User: The target is the proteinase inhibitor I42 chagasin domain-containing protein of Methanocella arvoryzae.

Target sequence: MYSNNNQNYNVKFMTTIAGLGSNGQVLEIHLRERLEIRLPESRISGYMWKYHEPGCPRLQLEDSDYREKGEARFTGLGERWWRFNAIATGECRLVFSLIRPWSAPSQEYFIVVRVS

Starting nanobody, numbered sequentially along the chain: QVQLQESGGGLVQAGGSLRLSCAVSGSGFIIALVDWYRQAPGKQRELVASLHRRVSANYADSVKGRFTITRDNAKNTVYLQMNSLKPEDTAVYYCHAYVKFTPFPNNIYSYWGQGTQVTVSS

Folding the sequences together gives this model.
């Protein structure tokens, strides 16, 4: 007899993680799966990542936050993350910009997401 | 430094065709995604066509079957072939590109052309 326990089954919701290395790429995910975007952000730089809405109607934003990485209290190093749920099939684009007030974006990030 | 320059716009009768060109100049980059947008007077700018380097082109429903986006890598030029034009296609058409530069391969920057007018008379 096999059991989900032996296969490490947390598989109700597969989660794809994408960071800077995925910038400009196409990601393929399935309906009901999750996509988490993680982008590095320095708190001391004054720049913050902005997710551009209305975004992709095939993905529903579940949550987003910033977290410091490791012993980052003196360096301000961390990341901002967004977690999306795939709620419809199709293709669309997620776009993010690293911005601060009254300045042009320092960096941009996009991915093309295909939900099947 | 990347610069985009559109050309090929003009006046055409309904049912006619035009081919827009977007010449991309500069060095030290690759083009990750090219878009054509259009903006009619009093309306919001809308995406018309996109060409990602790794997937087939995508089109707005209003232009599917009539417009085709292509790229000539040798000339570093992107085209929008517009067939069966309608008065509703009248707009300023803009080329837009996302690029990656060496030595920052994970960084993307975007650039806009200045636009080219397309006018479709009835």
């Amino acid at each position: 007899m096999y059991s989900n326990n032996n296969q490490n089954y947390n598989v109700k919701f597969m989660t794809t993680i994408a960071g800077l290395g995925s910038n400009g790429q196409v990601l393929e995910i399935h309906l009901r799966e999750r996509l988490e975007i993680r982008l590095p952000e320095s708190r001391i730089s004054g720049y913050m990542w902005k997710y551009h809405e209305p975004g992709c109607p095939r993905l529903q934003l579940e949550d987003s936050d910033y977290r410091e990485k490791g012993e980052a209290r003196f360096t301000g190093l961390g990341e901002r993350w967004w977690r999306f749920n795939a709620i419809a099939t199709g293709e669309c684009r997620l776009v993010f910009s690293l911005i601060r007030p009254w300045s042009a974006p320092s960096q941009e990030y996009f991915i093309v997401v295909r939900v099947s | 430094q990347v610069q985009l320059q559109e050309s090929g716009g003009g006046l055409v009768q309904a049912g006619g065709s035009l081919r827009l060109s977007c010449a991309v100049s500069g060095s030290g980059f690759i083009i990750a995604l090219v878009d054509w947008y259009r903006q009619a007077p009093g309306k919001q700018r809308e995406l018309v066509a996109s060409l990602h380097r790794r997937v087939s082109a995508n089109y707005a429903d209003s232009v599917k079957g009539r417009f085709t986006i292509t790229r000539d890598n040798a000339k570093n030029t992107v085209y929008l072939q517009m067939n069966s034009l309608k008065p509703e296609d009248t707009a300023v058409y803009y080329c837009h590109a996302y690029v990656k530069f060496t030595p920052f391969p994970n960084n993307i920057y975007s650039y806009w052309g200045q636009g080219t007018q397309v006018t479709v008379s009835s």

Model: Every structure and binding outcome here is computed, and none is measured.

User: Does the nanobody bind better with L33F/I108V/Y109T?

Model: No, predicted binding is far worse. In the starting binder, Leu33 in CDR1 rests against target Arg93 and Phe110. In CDR3, Ile108 meets target Asn23, Glu108 and Phe110, while binder Tyr109 only grazes the surface. The variant has no reliable placement, so the cause is unclear, and the starting design remains the baseline.

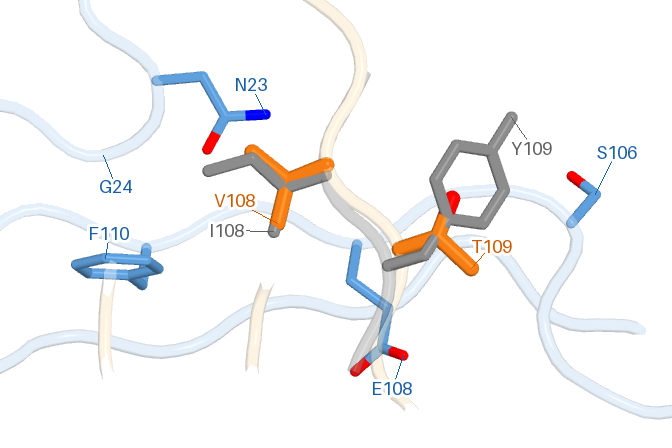
I108V/Y109T, with old side chains in gray, new ones in orange, and target residues including Asn23, Glu108 and Phe110 in blue. Dashes in these pictures mark polar contacts in a single prediction; the description keeps to bonds found in a majority of the models.

User: In which direction does A32Y/N58G/N106P push binding?

Model: Sharply downward in the prediction, with no convincing complex. Binder Ala32 originally touches target Phe110, while binder Asn58 and the Asn106 backbone hydrogen-bond to target Glu91 and Asn23, respectively. Tyrosine may crowd the first contact, glycine removes a bonding side chain, and proline may distort CDR3.

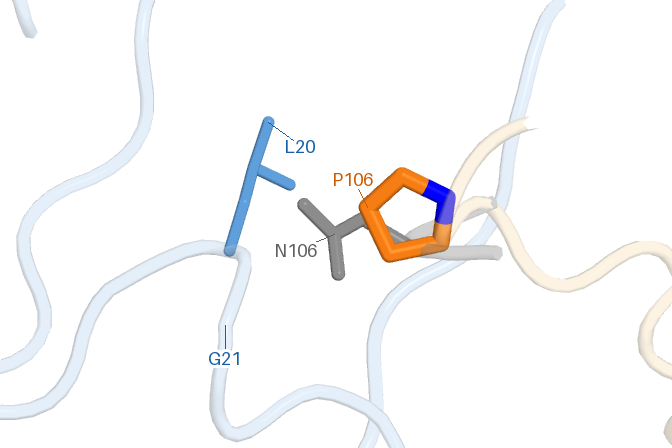
N106P beside target Leu20 and Gly21.

User: Is Y98F/I108L/S110G a poorer binder than the baseline?

Model: Yes, it is predicted to be much poorer, and its position is uncertain. All three changes lie in CDR3, where Tyr98 and Ile108 contact target Phe110, and binder Ser110 hydrogen-bonds to target Glu108. Glycine removes serine's hydroxyl and could loosen the loop.

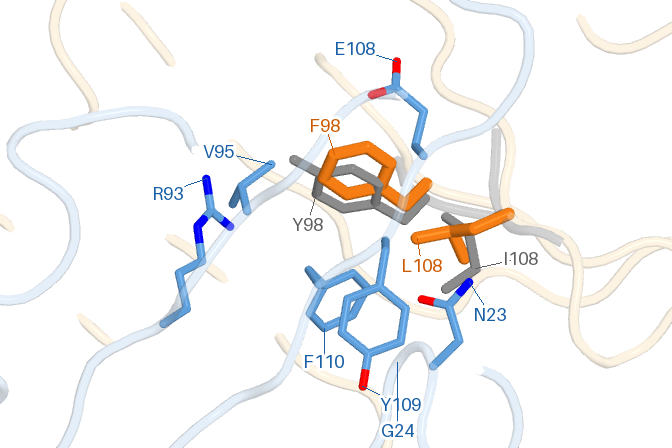
I108L/Y98F near target Val95, Glu108 and Phe110.

User: Would V55L/Y98F/Y109F disrupt binding?

Model: No, it enhances predicted binding and becomes the baseline. Leu55 in CDR2 keeps valine's contact with target Val26 and also reaches Arg114. Binder Phe98 adds target Val95 to its Phe110 contact, and binder Phe109 settles against target Ser106. The binder's Asn106 backbone gains a hydrogen bond to target Gln107, which binder Asn107 stops packing against. Broader nonpolar contact plausibly helps, though no change is isolated.

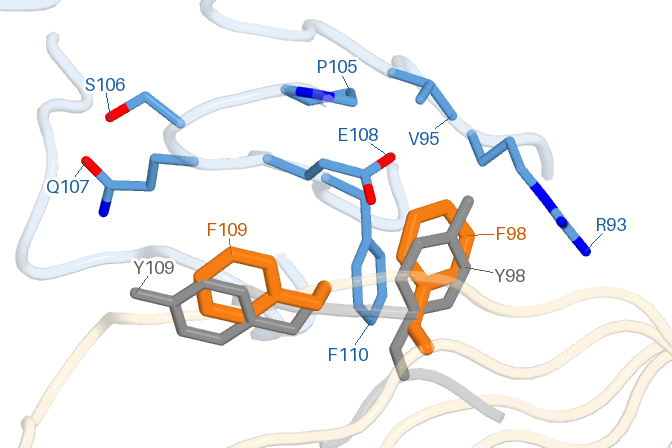
Y98F/Y109F with target Val95, Ser106 and Phe110.

User: Is A32I/L33T/L55I something I'd regret ordering?

Model: Probably; modelled binding gets much worse. Binder Ile32 adds a contact with target Gly24, but the shorter Thr33 loses target Arg93, and Ile55, branched nearer its backbone, loses target Arg114. The previous round's CDR3 gains also vanish, suggesting a looser fit overall.

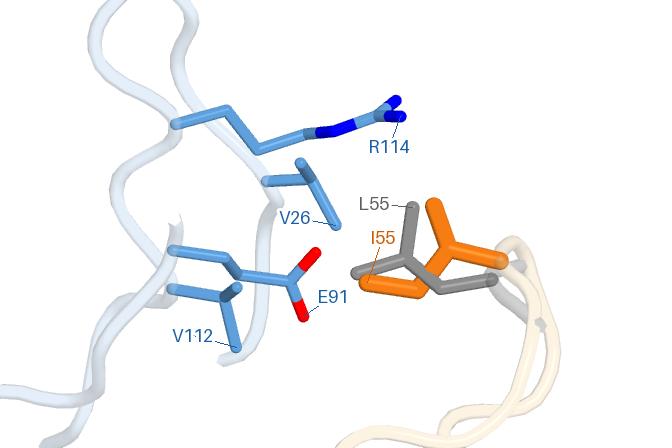
L55I near target Val26, Val112 and Arg114.

User: Does A32M/L33R/D35E bind better?

Model: No, it is computed to be far worse, with no dependable arrangement. Asp35 in the baseline's CDR1 forms a salt bridge with target Arg93. Glutamate's extra length may misalign that pair, and arginine at binder position 33 could repel the same target residue.

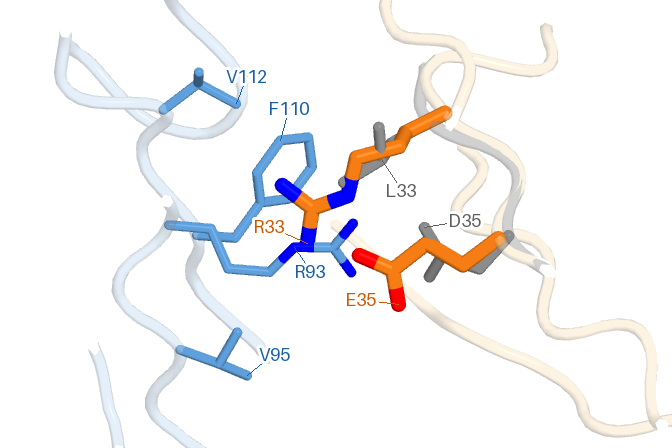
L33R/D35E laid onto the earlier pose, by target Arg93 and Phe110.

User: Which way does R53P/A57P/I108V push binding?

Model: Upward, by prediction, making it the new baseline. Binder Val108 keeps isoleucine's contacts with target Asn23 and Phe110 and its backbone bond to target Glu108, which it now also nestles against. Binder His52 loses target Phe110, and binder Phe109 eases off target Ser106. Positions 53 and 57 in CDR2 have no lasting contact before or after, so the prolines might help by stiffening that loop. Contacts alone do not explain the gain.

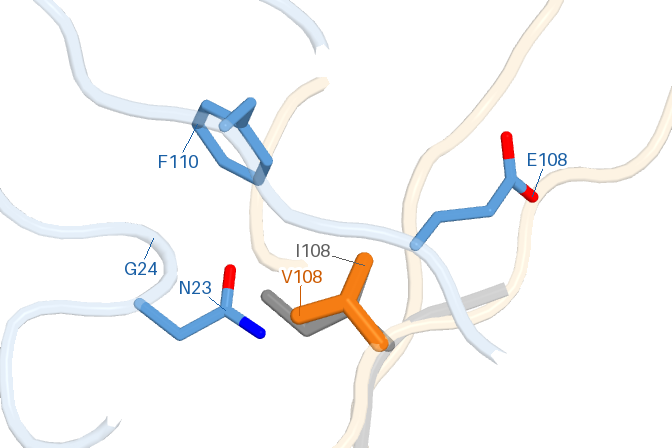
I108V among target Asn23, Glu108 and Phe110.

User: Is R54L/N107D/S110F a poorer binder than that baseline?

Model: Yes, far poorer in the model, which cannot place it reliably. Binder Arg54 and Ser110 hydrogen-bond to target Gln25 and Glu108, respectively, and nonpolar side chains cannot do likewise. Aspartate also introduces a charge where binder Asn107 currently leans on target Gln107.

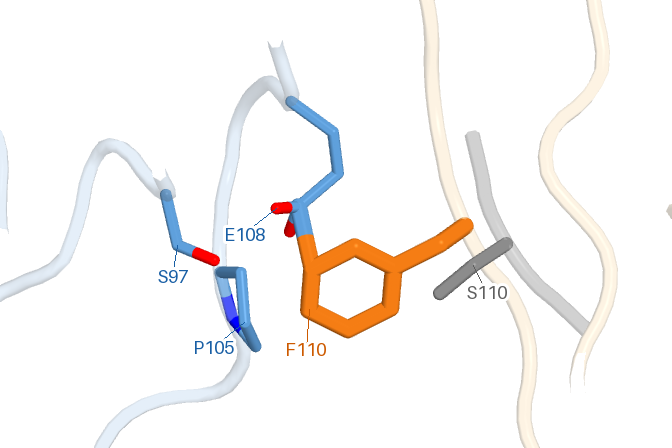
S110F near target Ser97, Pro105 and Glu108.

User: Would L33V/N58D/N106A disrupt binding?

Model: Yes, predicted binding is badly disrupted. Binder Val33 retains target Phe110 but loses Arg93, which binder Phe98 now touches. Binder position 58 gives up a faint contact with target Glu91. Binder Ala106 keeps the backbone bond to target Asn23 and adds target Leu20 and Gln107. Shortening binder Leu33 is a plausible cause, but these mixed shifts hardly explain so large a drop.

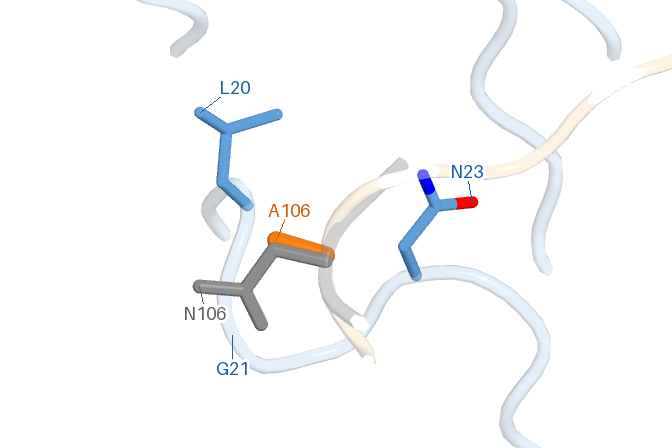
N106A beside target Leu20, Gly21 and Asn23.

User: Would I regret ordering D35L/N107Y/V108G?

Model: Probably; expected binding is much worse, and no clear complex emerges. Leucine cannot replace binder Asp35 in the salt bridge to target Arg93, and glycine strips away the side chain lying against target Asn23, Glu108 and Phe110.

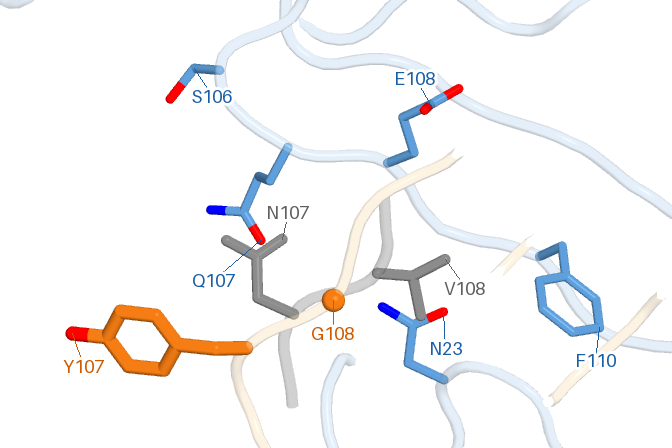
V108G/N107Y overlaid on the earlier pose, with target Asn23, Gln107 and Phe110.

User: Does the nanobody bind better with R54E/N106L/V108D?

Model: No, the prediction is far worse and leaves the geometry unresolved. Aspartate replaces binder Val108's nonpolar packing with a negative charge beside target Glu108, which probably repels it. R54E also reverses the charge of the binder residue bonded to target Gln25.

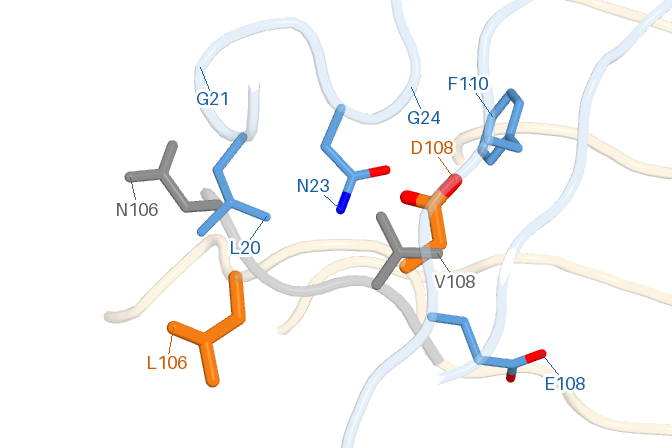
V108D/N106L laid onto the earlier pose, near target Leu20, Asn23 and Glu108.

User: In which direction does L33I/L55W/V108G move binding?

Model: Steeply downward, as modelled, without a trustworthy placement. Binder Leu55 now fits against target Val26, Val112 and Arg114, where tryptophan may be too bulky. Glycine again removes binder Val108's side chain, so the blame cannot be separated.

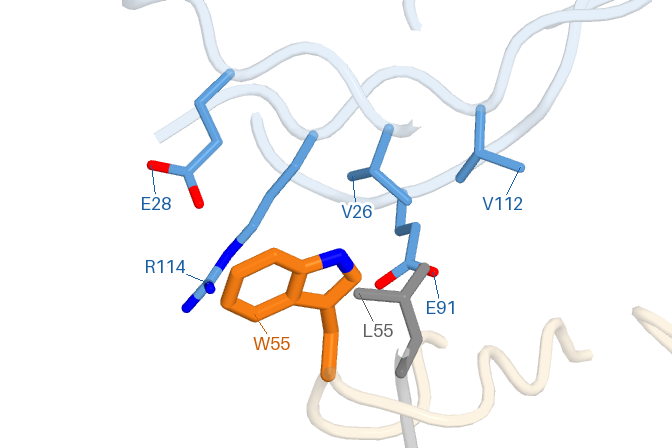
L55W by target Val26, Val112 and Arg114.

User: Is A32K/H52K/F109H a poorer binder?

Model: Yes, it is expected to be much poorer, with no settled orientation. Binder His52 hydrogen-bonds to the backbone of target Gly24 and touches Val26, a fit flexible lysine may not reproduce. Lysine at binder position 32 also brings bulk and charge toward target Phe110. Binder Phe109 has little contact to lose.

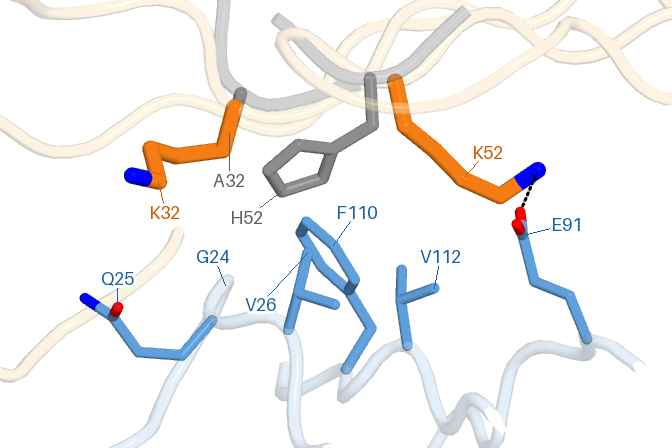
H52K/A32K near target Gly24, Val26 and Phe110.

User: Would D35Y/N106D/F109L disrupt binding?

Model: Yes, severely, according to the prediction, which finds no credible complex. Tyrosine replaces the charge facing target Arg93 with a large neutral ring. Binder Asn106 bonds to target Asn23 through its backbone, so that change is harder to interpret.

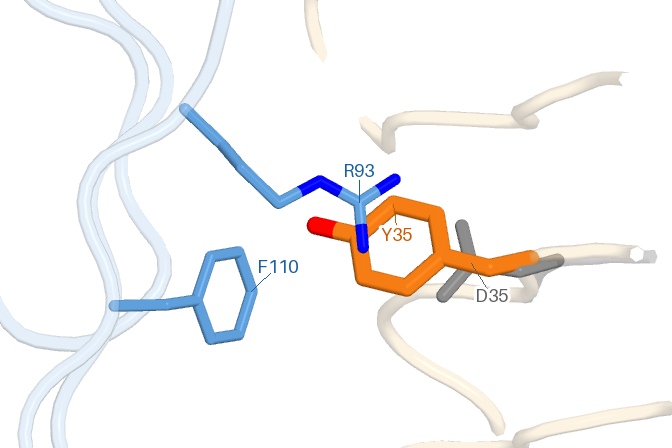
D35Y superimposed on the earlier pose, with target Arg93 and Phe110.

User: Is D35Y/R54L/S56N an order I'd regret?

Model: Probably; computed binding falls a long way, and placement is again uncertain. The new side chains can supply neither the salt bridge to target Arg93 nor arginine's hydrogen bond to target Gln25. Binder Ser56 has no consistent target contact to begin with.

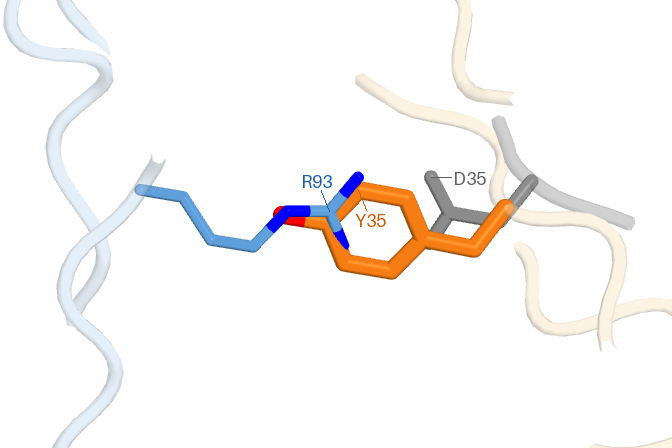
D35Y laid onto the earlier pose beside target Arg93.

User: Does D35E/F98Y/S110N bind better?

Model: No, predicted binding is far worse, and the nanobody docks differently. Binder Glu35 pairs with target Lys69 instead of Arg93. Binder Tyr98 leaves the patch around target Phe110 for target Ile17, Arg38 and Glu79, and binder Asn110 bonds to target Gly70 instead of Glu108. Together, even these conservative changes seem to unsettle the original fit.

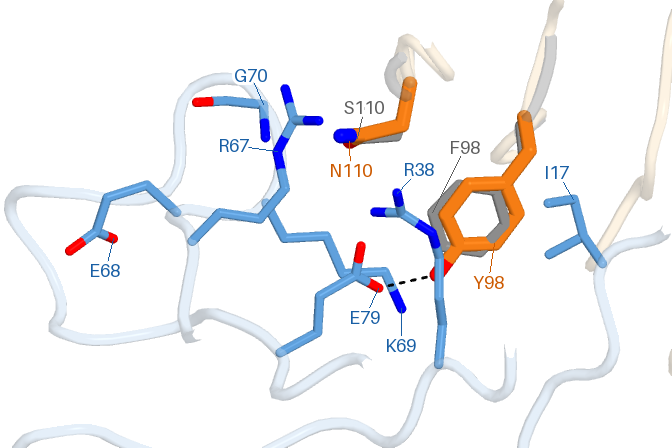
F98Y/S110N with the old binder laid onto the new pose, near target Arg38, Gly70 and Glu79.

User: Which way does I30S/N107A/S110R push binding?

Model: Upward in the prediction, so these changes carry forward. Where binder Ser110 hydrogen-bonds to target Glu108, arginine lies against it and forms a salt bridge. Binder Ala107 only brushes target Asn23 and Gln107, giving up asparagine's packing, and binder position 30 makes no sustained contact either way. The charge pair is the likeliest explanation, though it is not tested alone.

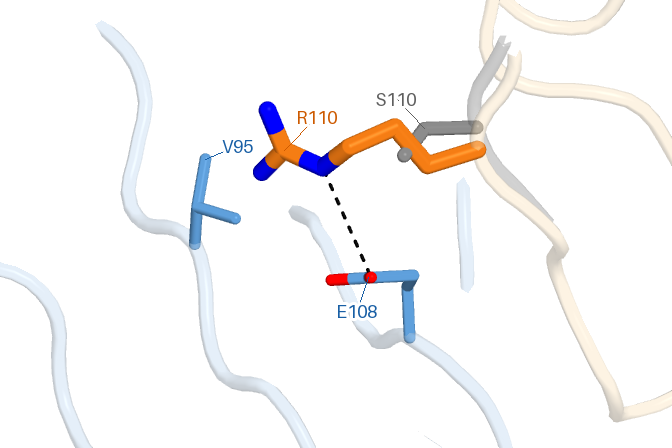
S110R with target Val95 and Glu108.

User: Which design is best overall?

Model: The one carrying I30S/R53P/V55L/A57P/Y98F/N107A/I108V/Y109F/S110R. It is predicted to bind far better than the start, with a confidently modelled interface.

Its sequence: QVQLQESGGGLVQAGGSLRLSCAVSGSGFSIALVDWYRQAPGKQRELVASLHPRLSPNYADSVKGRFTITRDNAKNTVYLQMNSLKPEDTAVYYCHAFVKFTPFPNAVFRYWGQGTQVTVSS

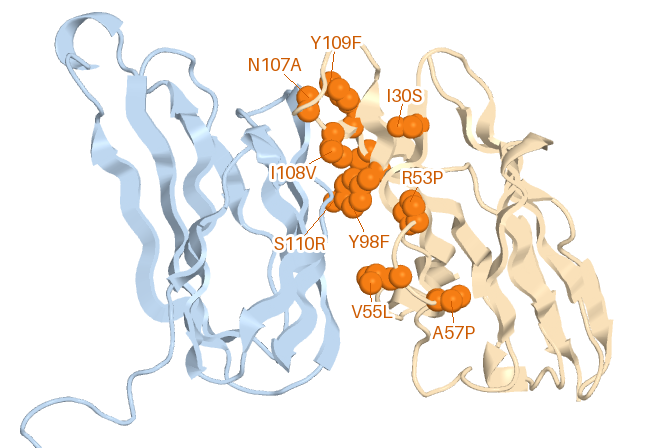
The whole final complex, with the target pale blue, the binder pale orange, and side chains differing from the start as orange spheres.

User: What does this target want from a binder?

Model: The predictions favor a snug nonpolar center with charge pairs alongside. Binder Ala32, Leu33, Phe98 and Val108 surround target Phe110, and binder Leu55 covers target Val26, Val112 and Arg114. Binder Asp35 and Ser50 hold target Arg93, while binder Arg110 pairs with target Glu108. Binder His52, Lys100 and Asn106 hydrogen-bond to the target's Asn23–Gly24 loop, and binder Val108 bonds backbone to backbone with target Glu108.

Because every round combines changes, rules for single positions are inferences. On the binder, the predictions argue against enlarging Ala32, replacing Leu33 or Asp35 even with close relatives, using isoleucine or tryptophan at 55, or putting glycine or a negative charge at 108.